The target was a lytic transglycosylase domain-containing protein from Acidiphilium.

Target sequence: MILLPLVGSPFGARAAGLTQPWPAGLTPPAAATHVAPSRETDAGPIVNMMLGSGAIETPATPALQASQAQASAPHAGRLKTVASFLACVRHAAALQHVPPGVVLGIIRTESGWNGASIRNTNGSHDLGIMQVNGRTWVQVLAREEFGEASASADAVIRQMLRYDDCFNINVGTWIFGMYLDQAAGNVILAVGWYNSHDPVSMHAYQRRFRASFLDLFGAKLQGSRSHGQG

Starting minibinder sequence: MTLADGLSEEGRAIVTAFLEAFDRTDALVEAFLAEDRAARAAGVSPEERDRRYREFLAGLPNPRVLTDDDEFDSAIRPR

Predicted complex (target, then binder):
Amino acid sequence: MILLPLVGSPFGARAAGLTQPWPAGLTPPAAATHVAPSRETDAGPIVNMMLGSGAIETPATPALQASQAQASAPHAGRLKTVASFLACVRHAAALQHVPPGVVLGIIRTESGWNGASIRNTNGSHDLGIMQVNGRTWVQVLAREEFGEASASADAVIRQMLRYDDCFNINVGTWIFGMYLDQAAGNVILAVGWYNSHDPVSMHAYQRRFRASFLDLFGAKLQGSRSHGQG
Amino acid sequence: MTLADGLSEEGRAIVTAFLEAFDRTDALVEAFLAEDRAARAAGVSPEERDRRYREFLAGLPNPRVLTDDDEFDSAIRPR
Repeated sequence: MILLPLVGSPFGARAAGLTQPWPAGLTPPAAATHVAPSRETDAGPIVNMMLGSGAIETPATPALQASQAQASAPHAGRLKTVASFLACVRHAAALQHVPPGVVLGIIRTESGWNGASIRNTNGSHDLGIMQVNGRTWVQVLAREEFGEASASADAVIRQMLRYDDCFNINVGTWIFGMYLDQAAGNVILAVGWYNSHDPVSMHAYQRRFRASFLDLFGAKLQGSRSHGQG
Repeated sequence: MTLADGLSEEGRAIVTAFLEAFDRTDALVEAFLAEDRAARAAGVSPEERDRRYREFLAGLPNPRVLTDDDEFDSAIRPR
């Protein structure tokens, strides 16, 4: 069965997402089991991903065809440069009515990369740049992108989440936008909920996010600005 | 190029206000976690602790220091 993505990105408007009920049995991502970047983190891994250093030719699939069709939109192309990465973040944030600087803070906190698949203690996997949990989100996304969830649709979504950076950023930003709505616009609460609704895990994530946000936007992005060994 | 190199004066003010709001919220969450540890040690049921957590969340001040418009986007886009 060949899957064709629905015309028009399902992540184009938060209003459309607001009218849909959450699928039954949805849970927040489990408490992070991968080591999130700490104050030791630098920007090297993110820059390497943005420069396409991990980009590997993949077989053409319906999801890749949809990504290539979306690539002919205002921000056409694959994420190969810092400029294209930032353009994707700004576009996703604008579509979801969320602050793009907060999206960047989440990206740095998650420390994801093109192709990432990091196993959680419950056996689920966090995928790609924004570490989107596959157990929580793949079937929802398959229904949104293809009108159905199936083994083949789910596999396509997992590949897109891992290897299509802009798709991953759009999805992660959409997820954050839903948490922001649930938090009645409280950005700081929503940031914690991106990781977990458990108050201990939320608080730990909020503190990691603060460090990441300060590294990105503070007076000096100490380790990050030095380009490591440069 | 880094994101910090491109911050305008307005962008720096937005970042500063956000970090200040973040620190106020962090202090409130930390205080709640201390109360919750005490409640758990006192044998308060998980259901009552969940109820207290939801009340705490509903009572959090909303800092409203960021918007869903492009103001924050200008803070991350250098000249």

All structures and binding effects described here were computed, and none was measured.

The first step was Y53R/R77T. Binder Y53 had touched target P199 and hydrogen-bonded to the H197 backbone, while binder R77 lay near the like-charged target R90. The variant was predicted to bind about as tightly as the starting design, which remained the incumbent. The new arginine kept only the P199 contact, and threonine scarcely reached R90. Either both changes mattered little or they cancelled.

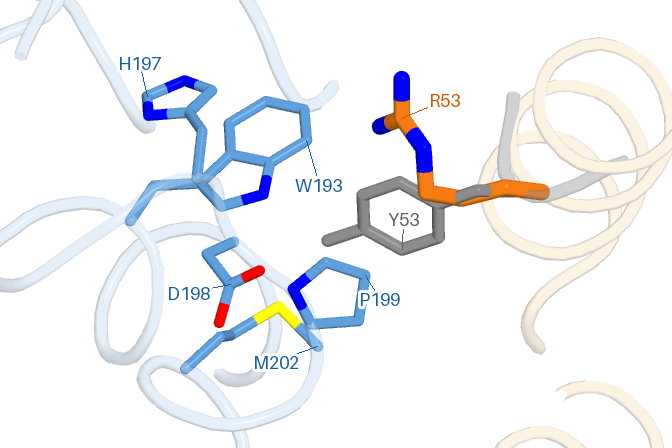
Y53R beside target H197 and P199, with the old side chain gray, the new one orange and target residues blue. Only one of the repeated predictions is pictured each time, with dashes for its possible hydrogen bonds; only those that persist from model to model count as bonds in the text.

Step two, N62L/R64E/I76F, changed two loop residues near target A184 and a helix 4 isoleucine that met target R90, P100, L104 and F217. The modelled complex appeared about as stable as the incumbent's. The binder shifted, with phenylalanine against target L86 and L104. Leucine lacked the asparagine's hydrogen bond to the A184 backbone, suggesting that bond was dispensable.

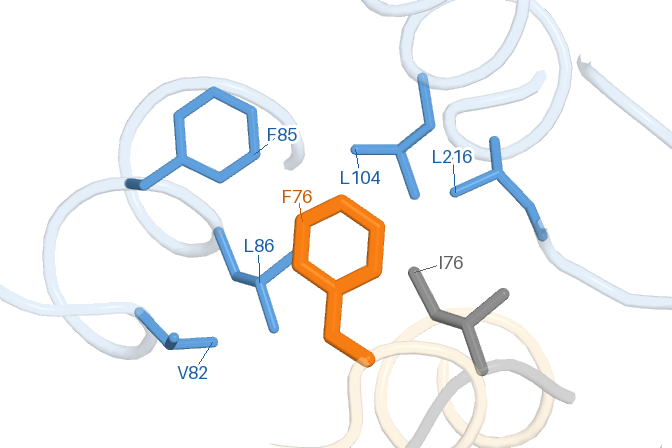
I76F among target F85, L86 and L104, with the old binder laid onto the new pose.

In N62K/D68S, the asparagine contacting target A184 and N186 was replaced along with a loop aspartate that had no lasting partner. The swaps made no appreciable difference to predicted complex formation. Lysine retained the A184 backbone bond, while binder P61 lost its bond to target N186, so this loop seemed to tolerate some rearrangement.

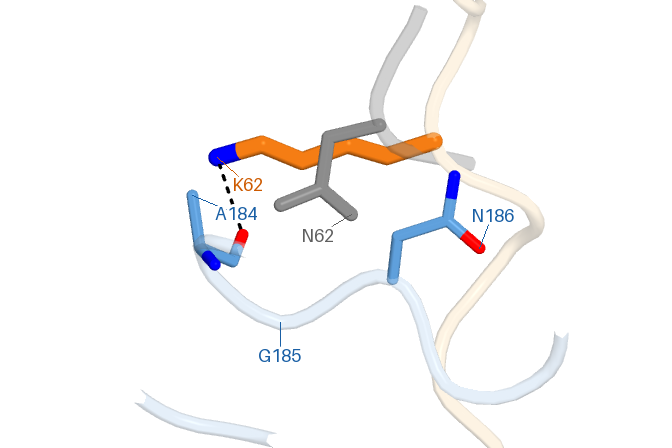
N62K beside target A184, G185 and N186.

Step four was D23L/L57M/F72A. The aspartate had formed a salt bridge with target R210, the leucine had met target L189 and W193, and the phenylalanine had covered target P99, P100, G101 and F213. Predicted binding was severely impaired relative to the incumbent. The binder adopted a different pose, with methionine against target F85 and I129. Removing a salt bridge and a large ring together may have unseated it.

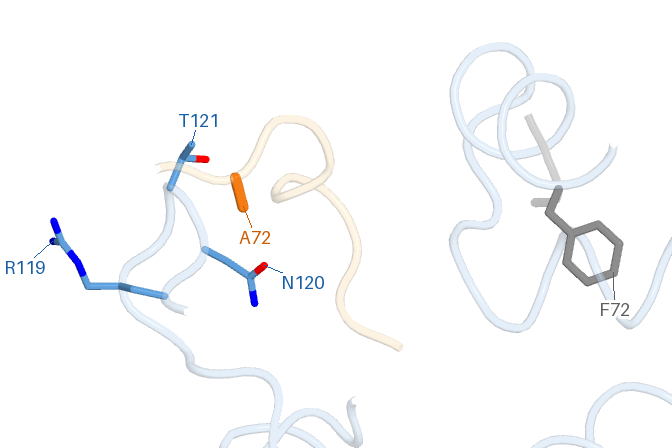
F72A near target R119, N120 and T121, with the old binder laid onto the new pose.

Next came L7I/E30Y/N62T. Binder L7 had grazed target F217, and binder E30, on helix 2, had touched target H203 and paired with R207; the asparagine bordered target A184 and N186. The variant was predicted to perform worse than the incumbent. Isoleucine reached target K220, tyrosine kept H203 without the salt bridge, and threonine touched only target G185. These contacts did not single out a cause.

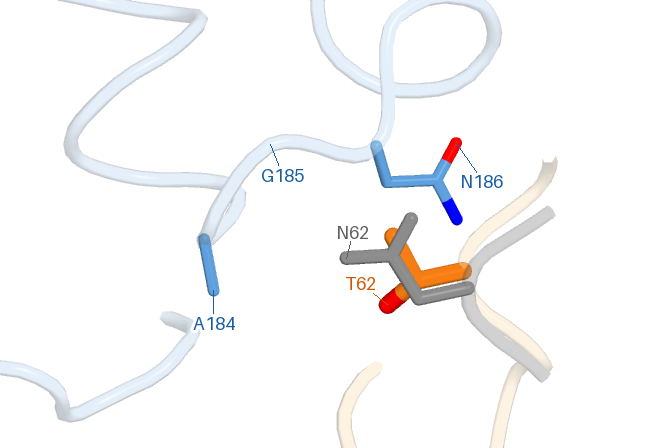
N62T beside target A184, G185 and N186.

Step six, T2E/F22L/D68S, altered two positions without stable contacts and the helix 2 phenylalanine lodged among target I188, Q206, F209 and R210. Computed affinity was essentially unchanged. In a shifted pose, leucine kept all those neighbours except Q206, suggesting that a smaller hydrophobic side chain could serve in this setting.

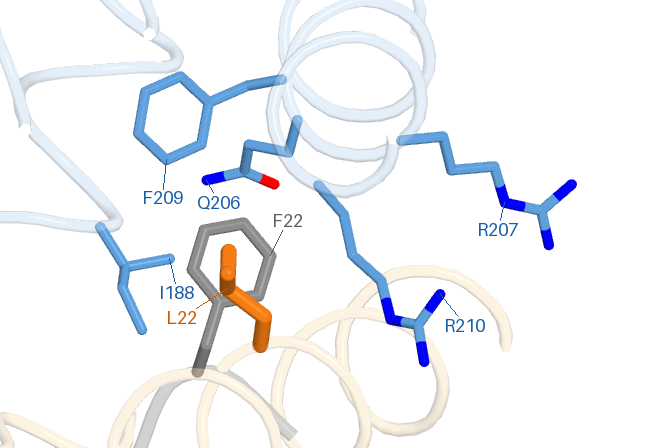
F22L among target I188, Q206, F209 and R210.

F22Y/E30Q added a hydroxyl to that same ring and neutralized the glutamate paired with target R207. The variant was predicted to bind far less tightly than the incumbent. Tyrosine hydrogen-bonded to the backbone of target Q206 and R207 but left F209, while glutamine retained only target H203. The new bonds may not have repaid the cost of burying a hydroxyl, although neither swap was tried alone.

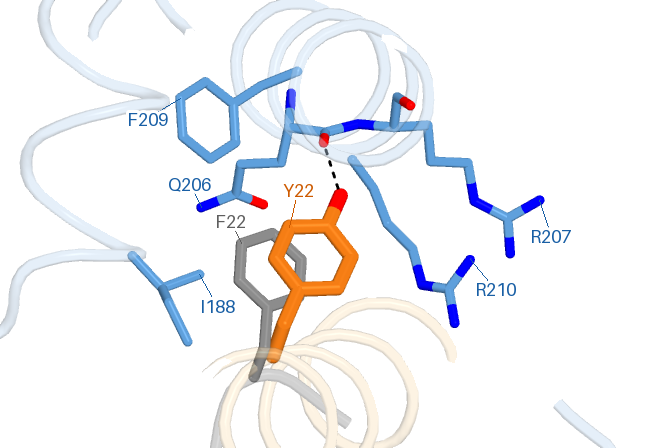
F22Y among target Q206, R207, F209 and R210.

Step eight was P61S/R77D. The loop proline had bonded through its backbone to target N186, and the arginine had sat near target R90. The modelled complex appeared less stable than the incumbent's. Serine preserved the backbone bond, but aspartate hardly reached R90 and formed no salt bridge. Binder N62 lost contact with N186, and binder L66 with target P99, perhaps because the loop loosened without proline.

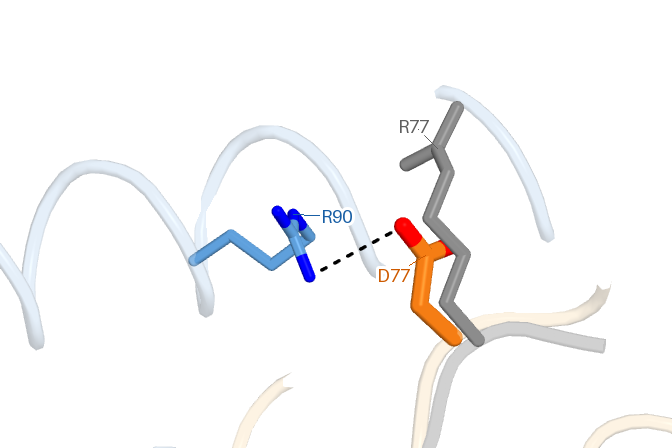
R77D near target R90.

F22H/Y53E/N62E replaced the ring beside target I188 and F209, the helix 3 tyrosine against target P199, and the asparagine next to target N186. The predicted consequence for complex formation was a large loss. No reliable binding arrangement emerged, so contacts could not explain it. A polar histidine in a largely hydrophobic site was one plausible cause, and the added negative charges another.

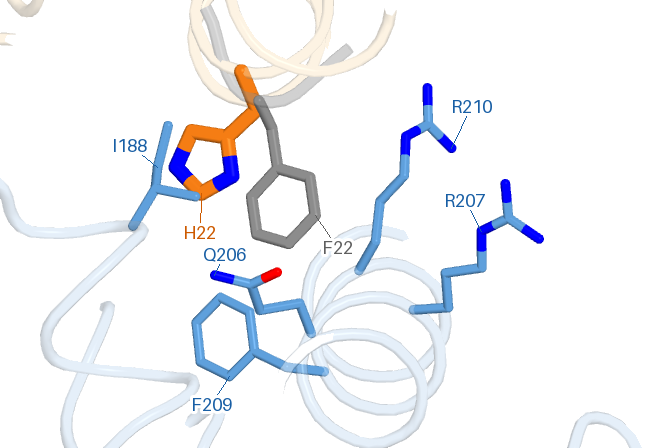
F22H laid onto the earlier pose, among target I188, F209 and R210.

Step ten was L33Q/L57I/N62Y. Binder L33 had rested against target P199, V200 and H203, binder L57 against target L189 and W193, and the asparagine against target N186. Modelled binding was greatly impaired. Isoleucine kept the same partners and tyrosine met target G185 and N186, while glutamine hydrogen-bonded to H203 and the P199 backbone but left V200. That patch probably preferred nonpolar cover to hydrogen bonds.

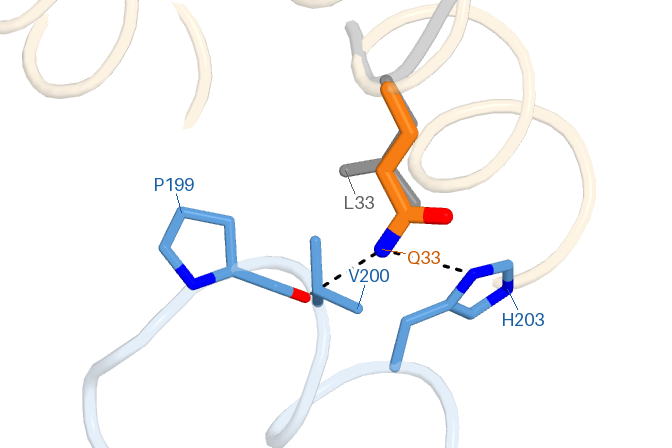
L33Q beside target P199, V200 and H203.

D23R/F72L reversed the charge paired with target R210 and replaced the ring spanning target P99, P100, G101 and F213. The variant performed worse than the incumbent in the prediction. Arginine now faced a like charge, and leucine reached only P100 and G101. Both repulsion and reduced hydrophobic cover could have contributed.

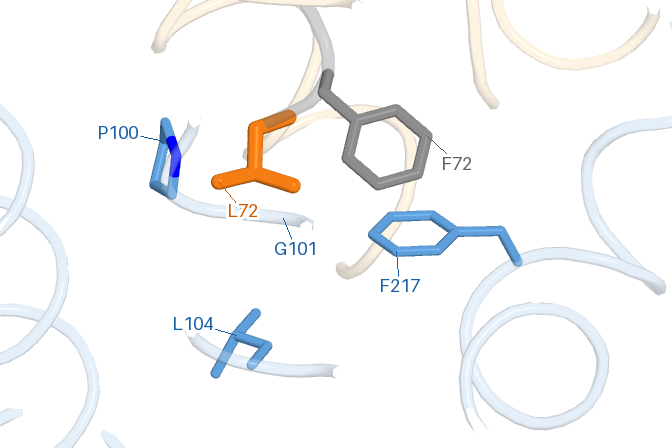
F72L near target P100, G101 and L104, with the old binder laid onto the new pose.

Step twelve, F22K/D68E, changed the phenylalanine against target I188 and F209 and lengthened a loop side chain with no regular partner. Computed affinity fell sharply. The binder could not be placed with confidence, leaving no contacts to interpret, but the cost of burying lysine's charge was the likeliest explanation.

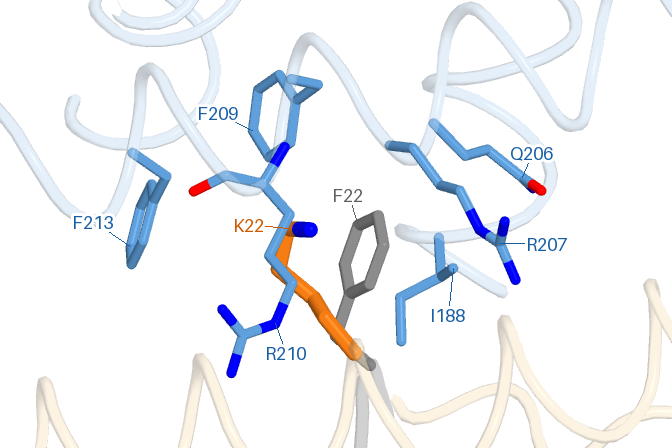
F22K laid onto the earlier pose, among target I188, F209 and F213.

In L19V/V29I/L66Q, the old residues had touched target R210 and F213, M202 and H203, and P99, respectively. The variant was predicted to bind about as tightly as the incumbent, still the starting design. Valine met target F213 and L214, and isoleucine kept its predecessor's partners. Glutamine made no lasting contact, but binder T67 took over at P99, possibly compensating.

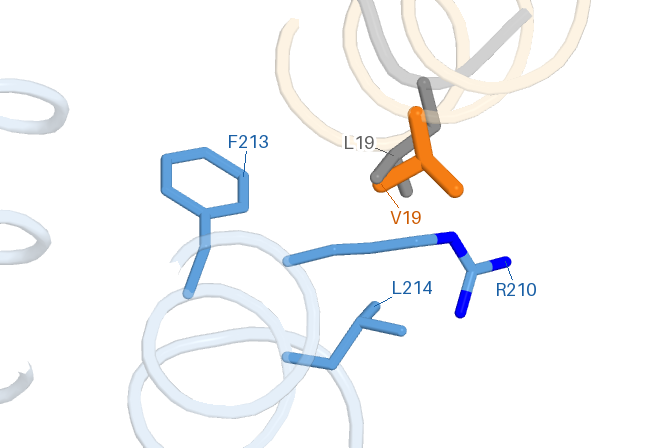
L19V beside target R210, F213 and L214.

Step fourteen, E30L/L33F, changed neighbouring turns of helix 2. The glutamate had engaged target H203 and R207, and the leucine target P199, V200 and H203. The modelled complex appeared more stable, and this variant became the incumbent. Binder L30 kept H203 without the salt bridge, and F33 covered the old leucine's patch. The pose shifted, bringing binder V65 against target P99 and V187, and binder L19 against target L214. Broader nonpolar contact probably helped, though the credit belonged to the pair.

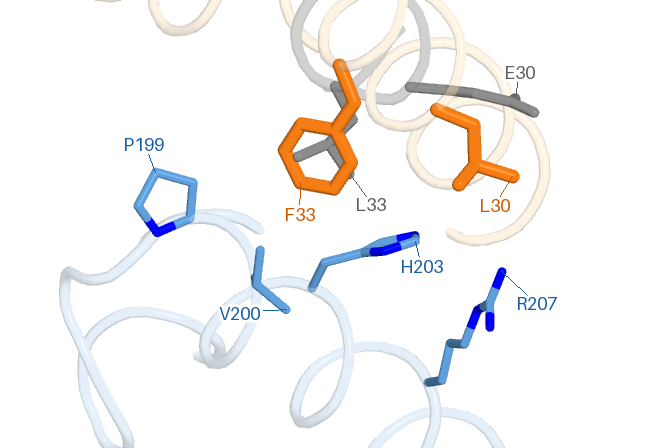
L33F and E30L beside target P199, V200, H203 and R207.

On that background, L19W/V65Y enlarged the leucine touching target R210, F213 and L214 and the valine touching target P99 and V187. The predicted effect on complex formation was a loss. Tryptophan kept the same neighbours, while tyrosine traded V187 for target V102 and F213. The extra bulk may have displaced other packing, since binder F18 left target F209 and binder P63 left target I188.

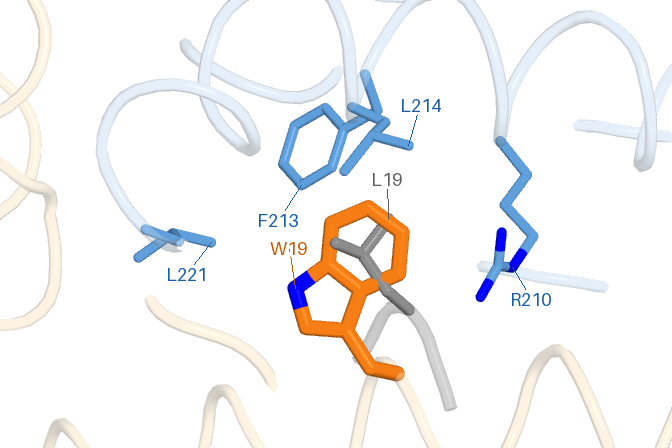
L19W beside target R210, F213 and L214.

Step sixteen was F18Y/P61I/L66I. The helix 2 phenylalanine had sat among target V187, F209 and F213, the proline had bonded to target N186, and the leucine had brushed target P99. Expected binding was much impaired relative to the incumbent. As the pose shifted, tyrosine exchanged F209 for target V102, binder I61 met target A183 without the N186 bond, and binder I66 stayed peripheral. A hydroxyl among hydrophobic residues and a less rigid loop were both plausible liabilities.

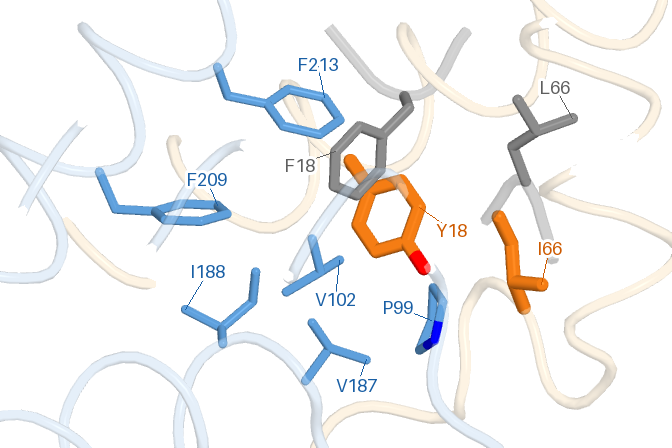
F18Y and L66I near target P99, V102, V187, F209 and F213.

T25N/I76L/R79F changed a helix 2 threonine against target I188, a helix 4 isoleucine now against target L86 and F217, and a terminal arginine without a stable partner. The variant was predicted to outperform the incumbent and replaced it. In a shifted pose, asparagine kept I188 and hydrogen-bonded to target Q206, leucine met target L86 and R90, and phenylalanine reached target V82. The added bond and the extended hydrophobic edge may both have helped.

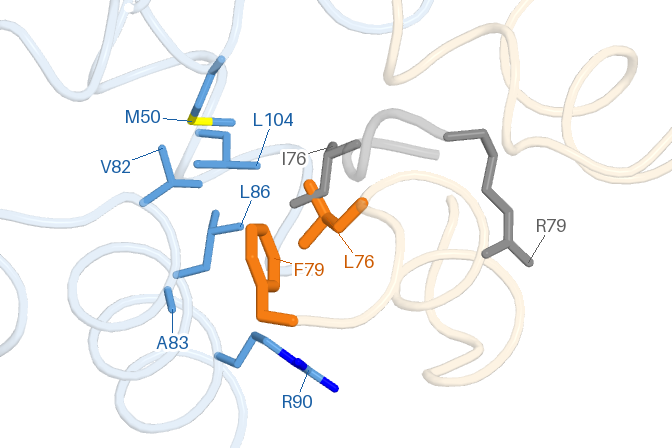
I76L and R79F near target V82, L86 and R90, with the old binder laid onto the new pose.

Step eighteen was R12F/F22L/F33W. The arginine had lacked a consistent contact, binder F22 had met target I188, Q206, F209 and R210, and binder F33 had covered target P199, V200 and H203. Computed affinity dropped, and the incumbent stayed. The new phenylalanine touched target K220, but leucine lost Q206 and tryptophan lost H203. Because F22L had been tolerated earlier, its companions or the changed background may have been responsible.

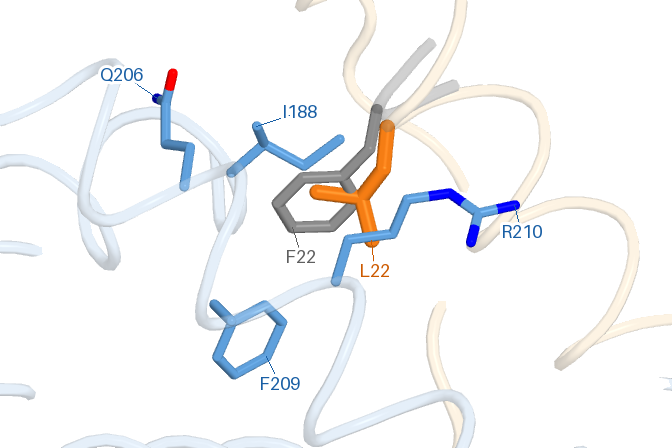
F22L among target I188, Q206, F209 and R210.

The best design overall carried T25N/E30L/L33F/I76L/R79F. It was predicted to bind far better than the start, with a confidently modelled interface.

Final sequence: MTLADGLSEEGRAIVTAFLEAFDRNDALVLAFFAEDRAARAAGVSPEERDRRYREFLAGLPNPRVLTDDDEFDSALRPF

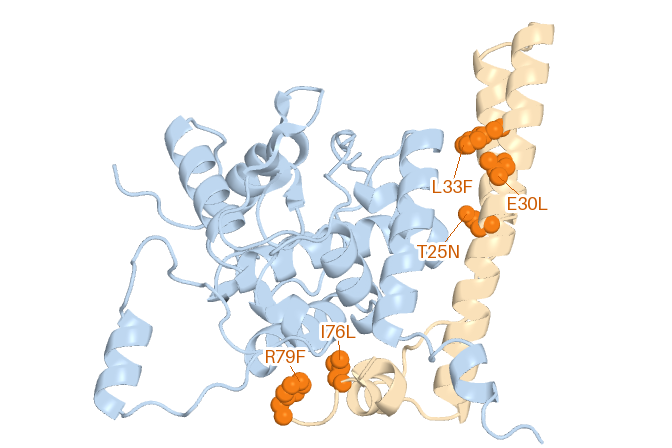
The final complex, with the target pale blue, the binder pale orange and side chains that differ from the start as orange spheres.

The predictions favored a hydrophobic face on binder helix 2, with F18, L19 and F22 covering target V187, I188, F209 and F213, and binder L30 and F33 covering the target's P199, V200 and H203 patch. Polar residues fitted where they had specific partners: binder D23 with target R210, D26 with target H203 and R207, N25 with target Q206, and D73 with target R90. Toward the binder's C-terminus, the favored arrangement kept proline at 61 and placed nonpolar F72, L76 and F79 against target P100, L86 and V82, respectively.

Every step combined swaps, so individual preferences remained inferences. With that caution, the predictions favored avoiding polar or charged side chains at binder positions 18, 22 and 33, tryptophan at 19 or 33, extra bulk at 65, a smaller residue at 72, and loss of the acid at 23. New hydrogen bonds appeared to be poor substitutes for close hydrophobic cover on this target.